# Antibody contacts on a Pseudomonadaceae FecR domain

This site on a FecR domain-containing protein from Pseudomonadaceae poses a mixed chemical problem. Its strands present leucine, valine and tyrosine among arginines and a lysine, while a nearby helix carries both charges. An antibody Fv has to cover the nonpolar surface while compensating the charged groups for the water it displaces.

Target: MPEVIGLVRSVDGASRFINRGQVAPVRLGQALVVGAVLETDQGRLGLALNDGTRLVLGPDSRLRLAAFEFAPARRALGFRARLERGSLYLKGGELTRLAEAALRIDTADGQVTLDGAAGVLVRAGR

Starting Fv: VH: EVTLKESGPALVKPTQTLTLTCTFSGFSLEYGFNEFGWIRQPPGKALEWLANIDFRYRKYYNPSLKNRLTISKDTSKNQVVLTMTNMDPVDTATYYCAREIQLSMWVWGQGTMVTVSS VL: DIQMTQSPSSLSASVGDRVTITCLASEDINGGLAWYQQKPGKAPKLLIYAAAWLESGVPSRFSGSGSGTDYTLTISSLQPEDFATYYCQQDYDNGVTFGGGTKVEIK

A model of the two together, with the target as the first chain:
Amino acid sequence: MPEVIGLVRSVDGASRFINRGQVAPVRLGQALVVGAVLETDQGRLGLALNDGTRLVLGPDSRLRLAAFEFAPARRALGFRARLERGSLYLKGGELTRLAEAALRIDTADGQVTLDGAAGVLVRAGR
Amino acid sequence: EVTLKESGPALVKPTQTLTLTCTFSGFSLEYGFNEFGWIRQPPGKALEWLANIDFRYRKYYNPSLKNRLTISKDTSKNQVVLTMTNMDPVDTATYYCAREIQLSMWVWGQGTMVTVSS
Amino acid sequence: DIQMTQSPSSLSASVGDRVTITCLASEDINGGLAWYQQKPGKAPKLLIYAAAWLESGVPSRFSGSGSGTDYTLTISSLQPEDFATYYCQQDYDNGVTFGGGTKVEIK
Repeated sequence: MPEVIGLVRSVDGASRFINRGQVAPVRLGQALVVGAVLETDQGRLGLALNDGTRLVLGPDSRLRLAAFEFAPARRALGFRARLERGSLYLKGGELTRLAEAALRIDTADGQVTLDGAAGVLVRAGR
Repeated sequence: EVTLKESGPALVKPTQTLTLTCTFSGFSLEYGFNEFGWIRQPPGKALEWLANIDFRYRKYYNPSLKNRLTISKDTSKNQVVLTMTNMDPVDTATYYCAREIQLSMWVWGQGTMVTVSS
Repeated sequence: DIQMTQSPSSLSASVGDRVTITCLASEDINGGLAWYQQKPGKAPKLLIYAAAWLESGVPSRFSGSGSGTDYTLTISSLQPEDFATYYCQQDYDNGVTFGGGTKVEIK
């Protein structure tokens, strides 16, 4: 069983969870895992990670969860995702409070890092 | 569906401490990474934020009122509590509790009117 | 703490007019801004969050824009039911602040 790194916290409209080649509709409480892709149509998708990082995936968006580690006792702290299309709004949790540059969102146009609890809107160049 | 209801005294005398309770239903405080807050609005005046408490029980207060406010959360009772000390007639307002259902998306209670007078 | 300066404090307009309300933050809030509508005797209703994302069920004549410190709410064609007071709210840092409100009156 892959380790759960977070949950879907809200669903507005149709969204898909894509993992290991399998596509399913997103449901409230859907477990998140590294390697999964989330894809929205016209609505939005709210996510929360185990460290308290909160995200809203905007409409017409595609997000790949690339890496997540939250083990403060071992100093294993990081979250990396790729916003392949659309928009993402996020607010940091414990990762960004405990470690500099622990959270990184990649896009075709570059990368965004988040420090502290500050909120950030990221767009994937389209 | 999540609902929030404020409860507490409708009338408080100057210098007394106000205690307001927000009770929610339809969702456990233990689930998810929820943030709760209190806002007030004096009659005919603007909204004023008072305090928030996050999923890690960290507390955030309006700096102009920080010395008078305490916020707490009791997940076993599905309650968020605000205490405000040394009440004054200028604190007469409708007091709202609110819950963040997703980042920047807040659901508000109906509010409770608190009058501070002798 | 982050202060929100909202303008104008009130305005009057006719049905069909384009109305613009502005909100200035004392520091960069990176799109962490919401707009609320409040009618007399009611709790505020969320219109827009994340600066430009329209809440479900809100008419498309409402739109939000802005970045950094400068944000706007636009009503493209004012309707009679839009009589209300509008508030901006920052939710960028750990403390929440509201603008002073804009009362919109229909002529």

Every structure here is predicted, and every binding outcome is inferred from those models rather than measured. HC and LC mark the antibody's heavy and light chains, and contact partners without a prefix belong to the target. Numbering is sequential along each chain. Each mutant is built on the working design, the best so far, and its changes carry forward only if it ranks higher.

## 1. HC Glu100 to Asp

HC Glu100, in CDR-H3, forms a salt bridge with target Arg54. Benchmarked against the working design, the Asp mutant ranks lower for predicted binding. Its placement on the target is uncertain. Aspartate keeps the charge but is one methylene shorter, so it may struggle to reach the arginine.

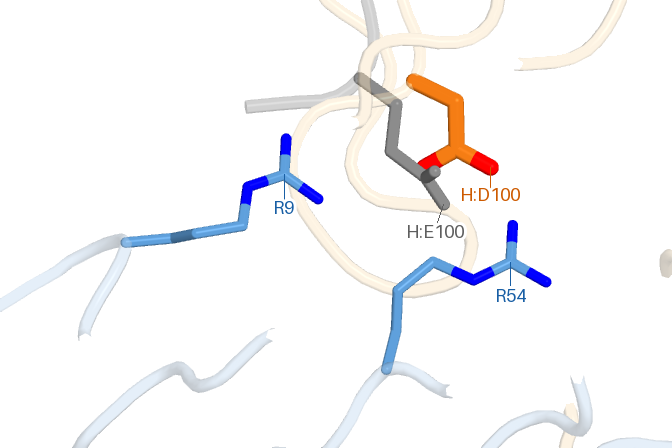
HC Glu100 to Asp beside target Arg9 and Arg54, with the old side chain gray, the new one orange and target residues blue. In every panel, a dashed line is a polar contact in that particular model; the text counts only contacts that most of the models share.

## 2. HC Phe33 to Tyr and HC Phe55 to Tyr

HC Phe33, in CDR-H1, lies against target Ala48, Leu49, Asn50 and Gly52, with a backbone hydrogen bond to Arg9. HC Phe55, in CDR-H2, also covers Gly52. Against the target, the two tyrosines make for an essentially unchanged binder in prediction, and neither is kept. HC Tyr33 hydrogen-bonds to the backbone of Leu49 and Asn50, and HC Tyr55 to that of Asp51, but the Arg9 bond disappears. The new bonds may merely repay that loss and the cost of desolvating the hydroxyls.

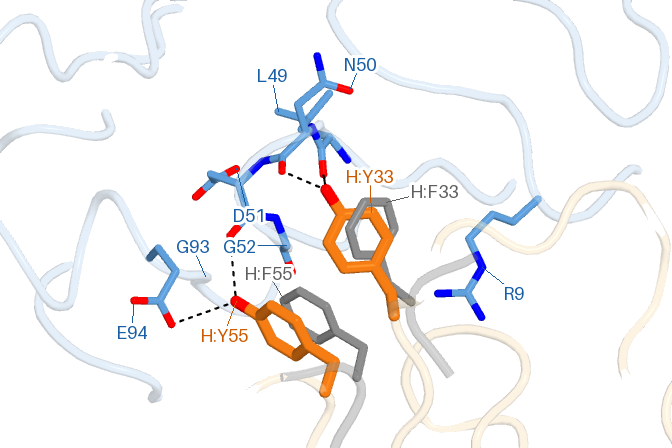
HC Phe33 to Tyr and HC Phe55 to Tyr near target Arg9, Leu49, Asn50, Asp51 and Gly52.

## 3. LC Trp53 to Phe and LC Leu54 to Trp

In CDR-L2, LC Trp53 spreads over target Arg44, Val56, Gly58, Ser87, Leu88, Tyr89 and Leu121, while LC Leu54 bonds to Arg44 through its backbone. Following both changes, the complex shows improved predicted binding, and this mutant becomes the working design. LC Phe53 retains Arg44, Val56, Gly58 and Ser87, and LC Trp54 keeps the backbone bond. The smaller ring at LC position 53 may fit more easily, but either change could be responsible.

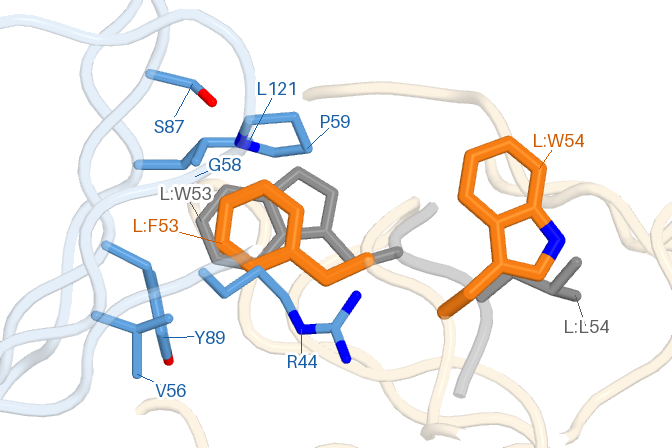
LC Trp53 to Phe and LC Leu54 to Trp near target Arg44, Val56, Gly58 and Ser87.

## 4. HC Arg58 to Tyr and LC Ser56 to Asn

HC Arg58, in CDR-H2, pairs with Glu94 on the target's helix, close to the like-charged Arg97. LC Ser56, in CDR-L2, grazes Asp12 and Arg44. Compared with the working design, this mutant ranks lower for modelled binding. HC Tyr58 rests on Arg97, which gains a salt bridge to HC Asp54, and LC Asn56 stays peripheral. Losing the Glu94 pairing, along with a bond from LC Asp93 to Lys91, may outweigh that gain.

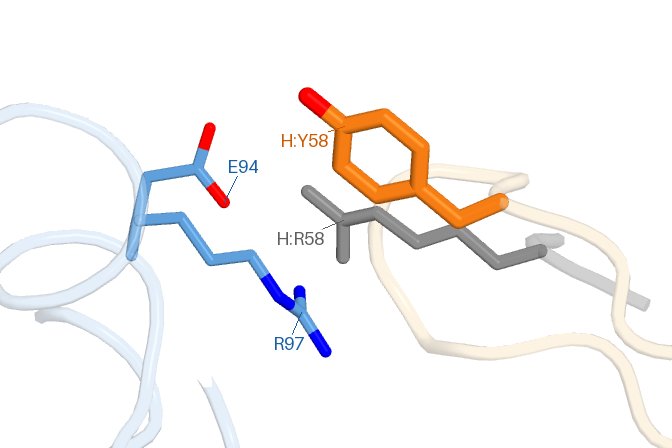
HC Arg58 to Tyr beside target Glu94 and Arg97.

## 5. HC Phe55 to Tyr

HC Phe55 now sits against target Gly52 and Glu94. Tyrosine here makes for a better predicted binder and joins the working design. The ring keeps both contacts and adds a hydrogen bond to Glu94, which also gains a salt bridge from HC Arg56. The hydroxyl plausibly helps organize partners around the carboxylate. In mutant 2, with HC Tyr33 and the original LC, the same residue bonds to Asp51 instead, so its value seems to depend on context.

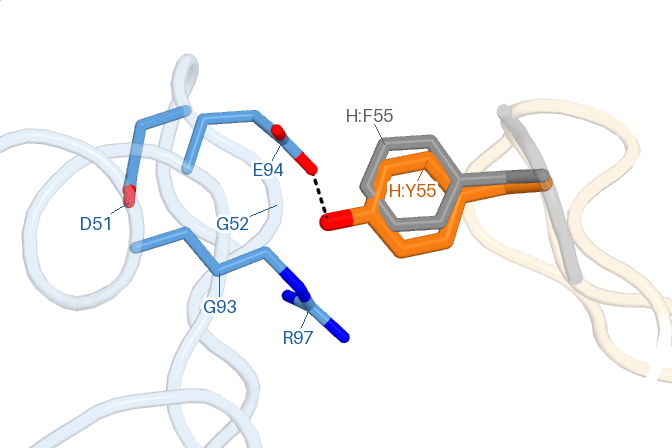
HC Phe55 to Tyr near target Asp51, Gly52 and Glu94.

## 6. HC Leu103 to Trp and LC Asn30 to Asp

HC Leu103, in CDR-H3, nestles against the target strands at Arg54 through Val56 and Tyr89 through Lys91. LC Asn30, in CDR-L1, touches Val120 and shares a backbone hydrogen bond with Leu121. Following these changes, the complex shows severely impaired predicted binding. No reliable arrangement emerges. The indole may be too large for the leucine's space, though the added charge could also contribute.

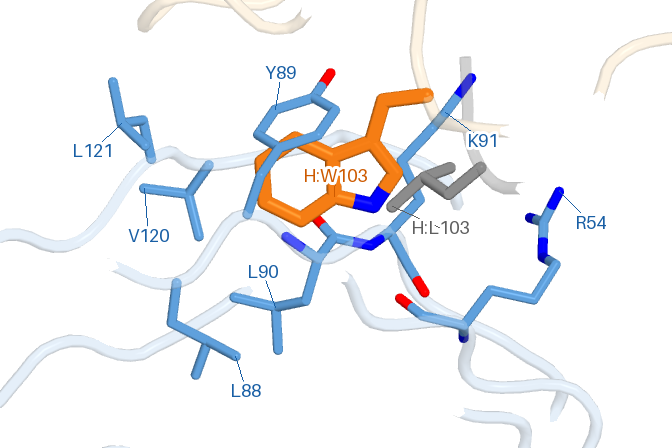
HC Leu103 to Trp, overlaid on the working design's pose, near target Arg54, Tyr89, Leu90 and Lys91.

## 7. LC Gly32 to Tyr and LC Tyr92 to Thr

LC Gly32, in CDR-L1, only brushes target Tyr89. LC Tyr92, in CDR-L3, covers Ala118 and Gly119 and bonds to the latter, backbone to backbone. Set against the working design, this mutant ranks far lower for predicted binding. Its contacts cannot be assigned with confidence. Adding one ring while removing another may spoil the fit of these neighboring loops.

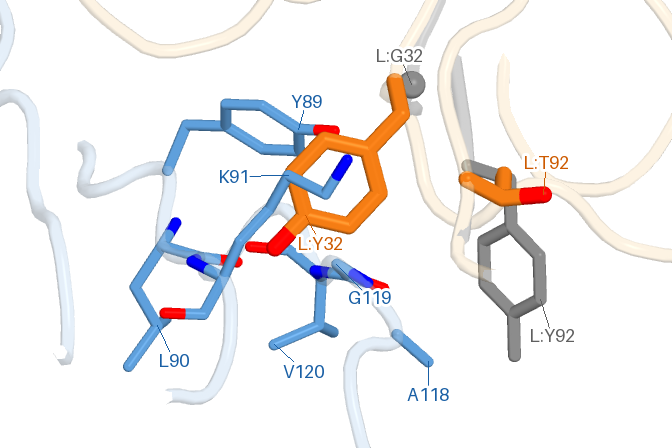
LC Gly32 to Tyr and LC Tyr92 to Thr, overlaid on the working design's pose, near target Tyr89, Ala118 and Gly119.

## 8. HC Asn34 to Arg and HC Arg58 to Lys

HC Asn34, in CDR-H1, scarcely reaches target Arg9, while HC Arg58 pairs with Glu94 and leans on Arg97. Together the changes make for a much worse binder in the model. HC Arg34 bonds to the backbone of Arg9 but brings positive charges together. HC Lys58 finds no lasting partner, and HC Tyr55 loses Glu94. Both repulsion and a weaker hold on the helix are plausible causes.

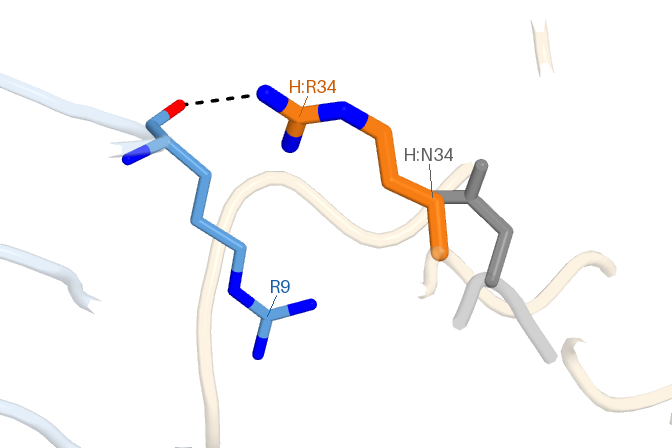
HC Asn34 to Arg beside target Arg9.

## 9. LC Phe53 to Ser

LC Phe53 covers target Arg44, Val56, Gly58, Ser87 and Leu121. Following the change to serine, the complex shows sharply impaired computed binding. LC Ser53 makes no consistent contact. Since both tryptophan and phenylalanine cover this patch, a small polar group probably leaves too much of it bare.

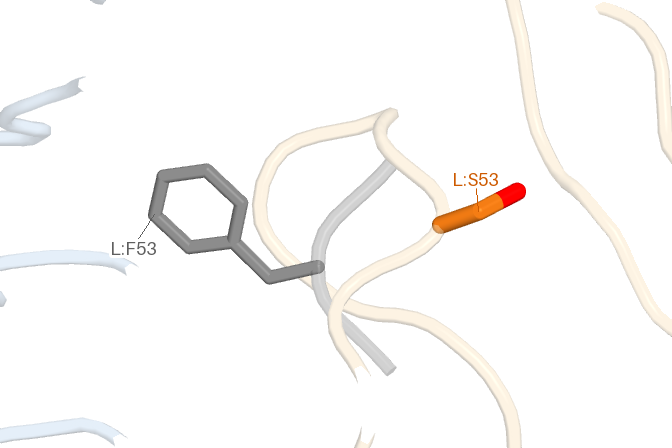
LC Phe53 to Ser, with the working design overlaid on the mutant's pose.

## 10. HC Tyr31 to Thr and LC Gly32 to Tyr

HC Tyr31, in CDR-H1, rests on target Leu7, and LC Gly32 skims Tyr89. Benchmarked against the working design, this mutant ranks far lower for expected binding. HC Thr31 nearly loses Leu7. LC Tyr32 contacts Tyr89, Lys91, Gly119 and Val120 and bonds to the target backbone, yet LC Asn30 loses its bond to Leu121 and HC Arg56 its bridge to Glu94. The added ring may displace existing contacts, consistent with mutant 7, although neither mutant isolates it.

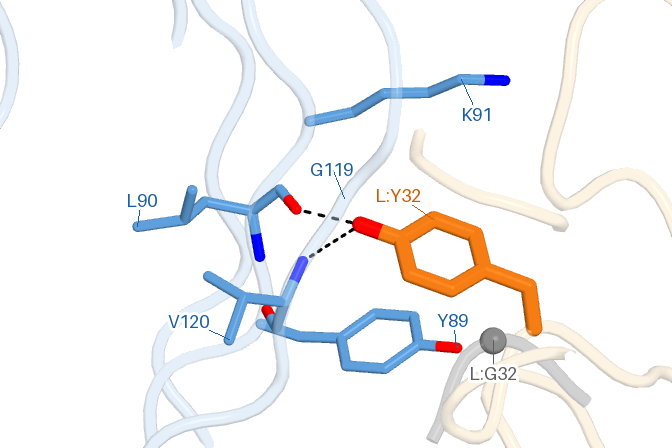
LC Gly32 to Tyr among target Tyr89, Leu90, Lys91, Gly119 and Val120.

## 11. LC Ala51 to Phe

LC Ala51, in CDR-L2, makes only glancing contact with target Leu121. Against the target, phenylalanine makes for a much worse predicted binder. The ring does settle on Leu121, while HC Arg56 loses its salt bridge to Glu94. Extra bulk may shift the Fv, but the contacts do not fully explain so large a drop.

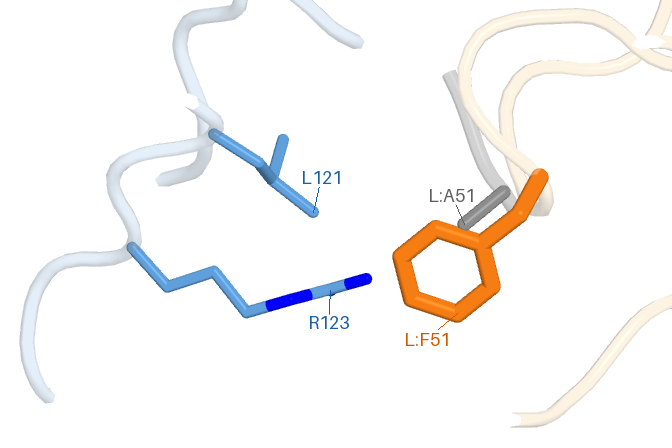
LC Ala51 to Phe beside target Leu121 and Arg123.

## 12. LC Trp54 to Leu and LC Asp91 to Ser

LC Trp54 and, in CDR-L3, LC Asp91 use their backbones to bond to target Arg44 and Lys91, respectively. After both changes, the complex shows impaired modelled binding. Those bonds survive, but HC Glu100 loses its bridge to Arg54 and LC Phe53 comes off Arg44. The effect appears indirect and cannot be assigned to either change alone.

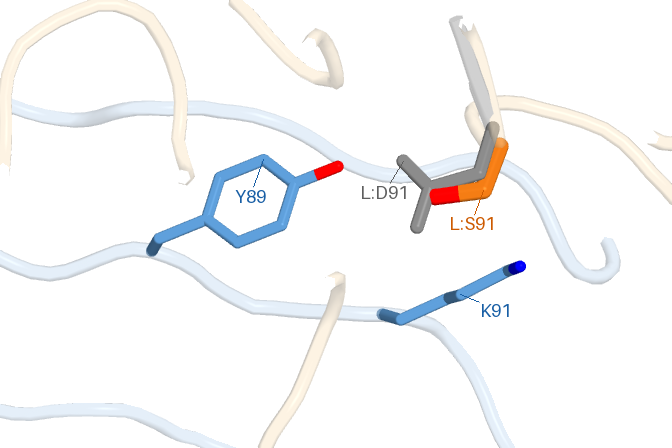
LC Asp91 to Ser beside target Tyr89 and Lys91.

## 13. HC Gln102 to Leu

HC Gln102, in CDR-H3, hydrogen-bonds to target Ser10 and lies against Gly46 and Val56. Relative to the working design, the Leu mutant ranks lower for predicted binding. Leucine keeps Gly46 and Val56 but loses Ser10. The position seems to benefit from a polar tip as well as packing.

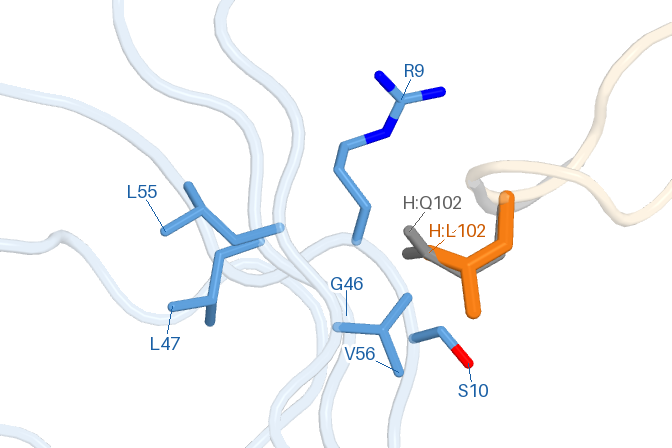
HC Gln102 to Leu near target Ser10, Gly46 and Val56.

## 14. HC Ile101 to Leu and LC Asp93 to Asn

HC Ile101, in CDR-H3, grazes target Arg9, and LC Asp93, in CDR-L3, bonds to Lys91 through its backbone. These changes make for a binder predicted to be about as good, and the working design stays. Both contacts persist, probably because neither relies much on side-chain identity.

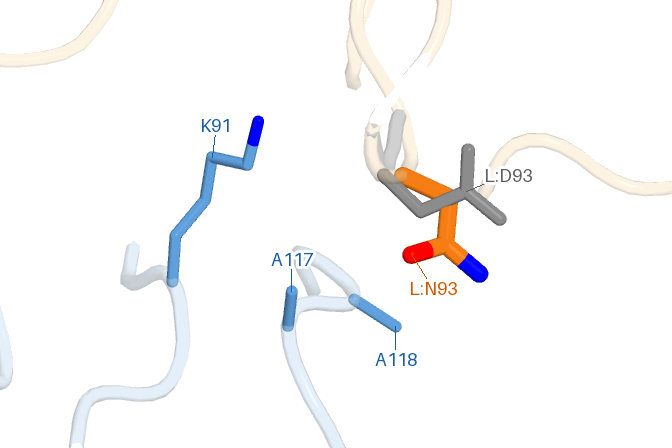
LC Asp93 to Asn near target Lys91, Ala117 and Ala118.

## 15. HC Arg58 to Glu

HC Arg58 forms a salt bridge with target Glu94 while lying against the positive Arg97. Following the charge reversal, the complex shows greatly impaired predicted binding. HC Glu58 holds on to neither residue, and HC Tyr55 also loses Glu94. As in mutants 4 and 8, pairing with Glu94 appears to matter more than relieving repulsion from Arg97.

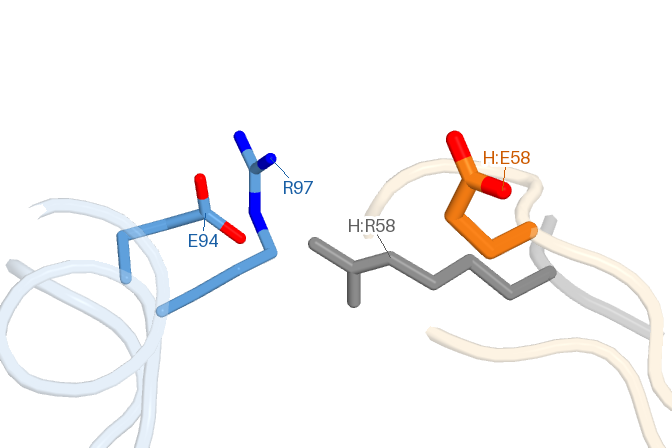
HC Arg58 to Glu beside target Glu94 and Arg97.

## 16. HC Ser104 to Thr and LC Tyr49 to Leu

HC Ser104, in CDR-H3, lightly touches target Tyr89. The framework residue LC Tyr49 lies on Arg44 and Val56 and hydrogen-bonds to the arginine. Compared with the working design, this mutant ranks far lower for computed binding. HC Thr104 has no stable contact, and LC Leu49 keeps only Val56. A new salt bridge from LC Glu55 to Arg44 may be a poor substitute for the tyrosine, though the threonine could share the blame.

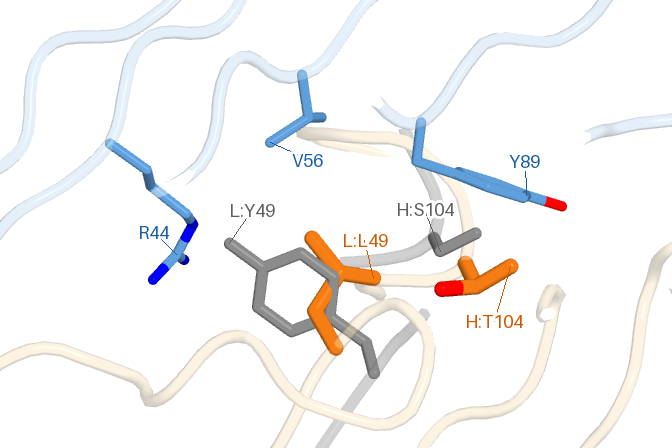
LC Tyr49 to Leu and HC Ser104 to Thr near target Arg44, Val56 and Tyr89.

## 17. HC Asp54 to Gln

HC Asp54, in CDR-H2, sits just within reach of target Arg97. Glutamine here makes for a far worse binder in prediction. It brushes target Arg54 instead, while HC Tyr55 loses its hydrogen bond to Glu94 and HC Arg56 its packing there. The short acidic side chain may help position this loop against the helix.

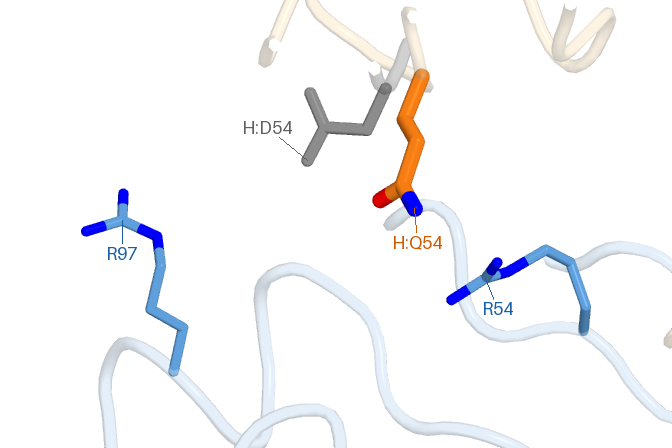
HC Asp54 to Gln near target Arg54 and Arg97.

## What the target wants from a binder

The best design overall is mutant 5, which carries HC Phe55 to Tyr, LC Trp53 to Phe and LC Leu54 to Trp. It ranks far above the start for predicted binding, and its interface is modelled with confidence.

Final Fv: VH: EVTLKESGPALVKPTQTLTLTCTFSGFSLEYGFNEFGWIRQPPGKALEWLANIDYRYRKYYNPSLKNRLTISKDTSKNQVVLTMTNMDPVDTATYYCAREIQLSMWVWGQGTMVTVSS VL: DIQMTQSPSSLSASVGDRVTITCLASEDINGGLAWYQQKPGKAPKLLIYAAAFWESGVPSRFSGSGSGTDYTLTISSLQPEDFATYYCQQDYDNGVTFGGGTKVEIK

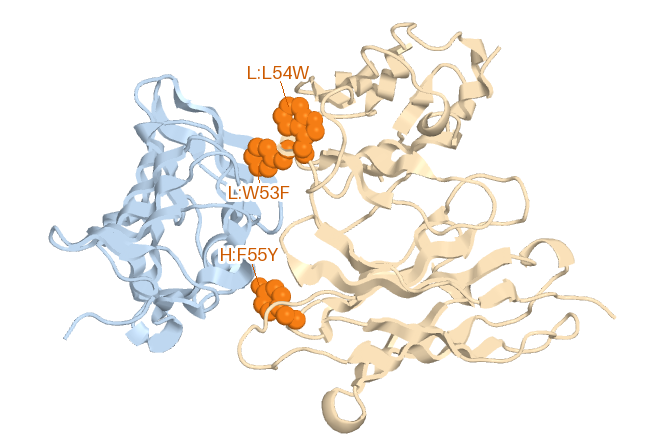
The final complex, with the target pale blue, the binder pale orange and side chains that differ from the start as orange spheres.

At the target's helix, the predictions favor surrounding Glu94 with hydrogen-bond donors and positive charge from HC Tyr55, HC Arg56 and HC Arg58, with HC Asp54 alongside. On the strands, they favor glutamate's reach at HC position 100 for Arg54, a polar tip at HC Gln102 for Ser10, and an aromatic ring at LC position 53 over Arg44 and Val56.

Paired changes give more tentative support for keeping the aliphatic HC Leu103, the small LC Gly32, and the aromatics HC Tyr31, LC Tyr49, LC Trp54 and LC Tyr92. The predictions argue against replacing HC Arg58, stripping the ring from LC position 53, or adding bulk at LC Ala51 and probably LC Gly32, where new local contacts come with losses elsewhere in the interface.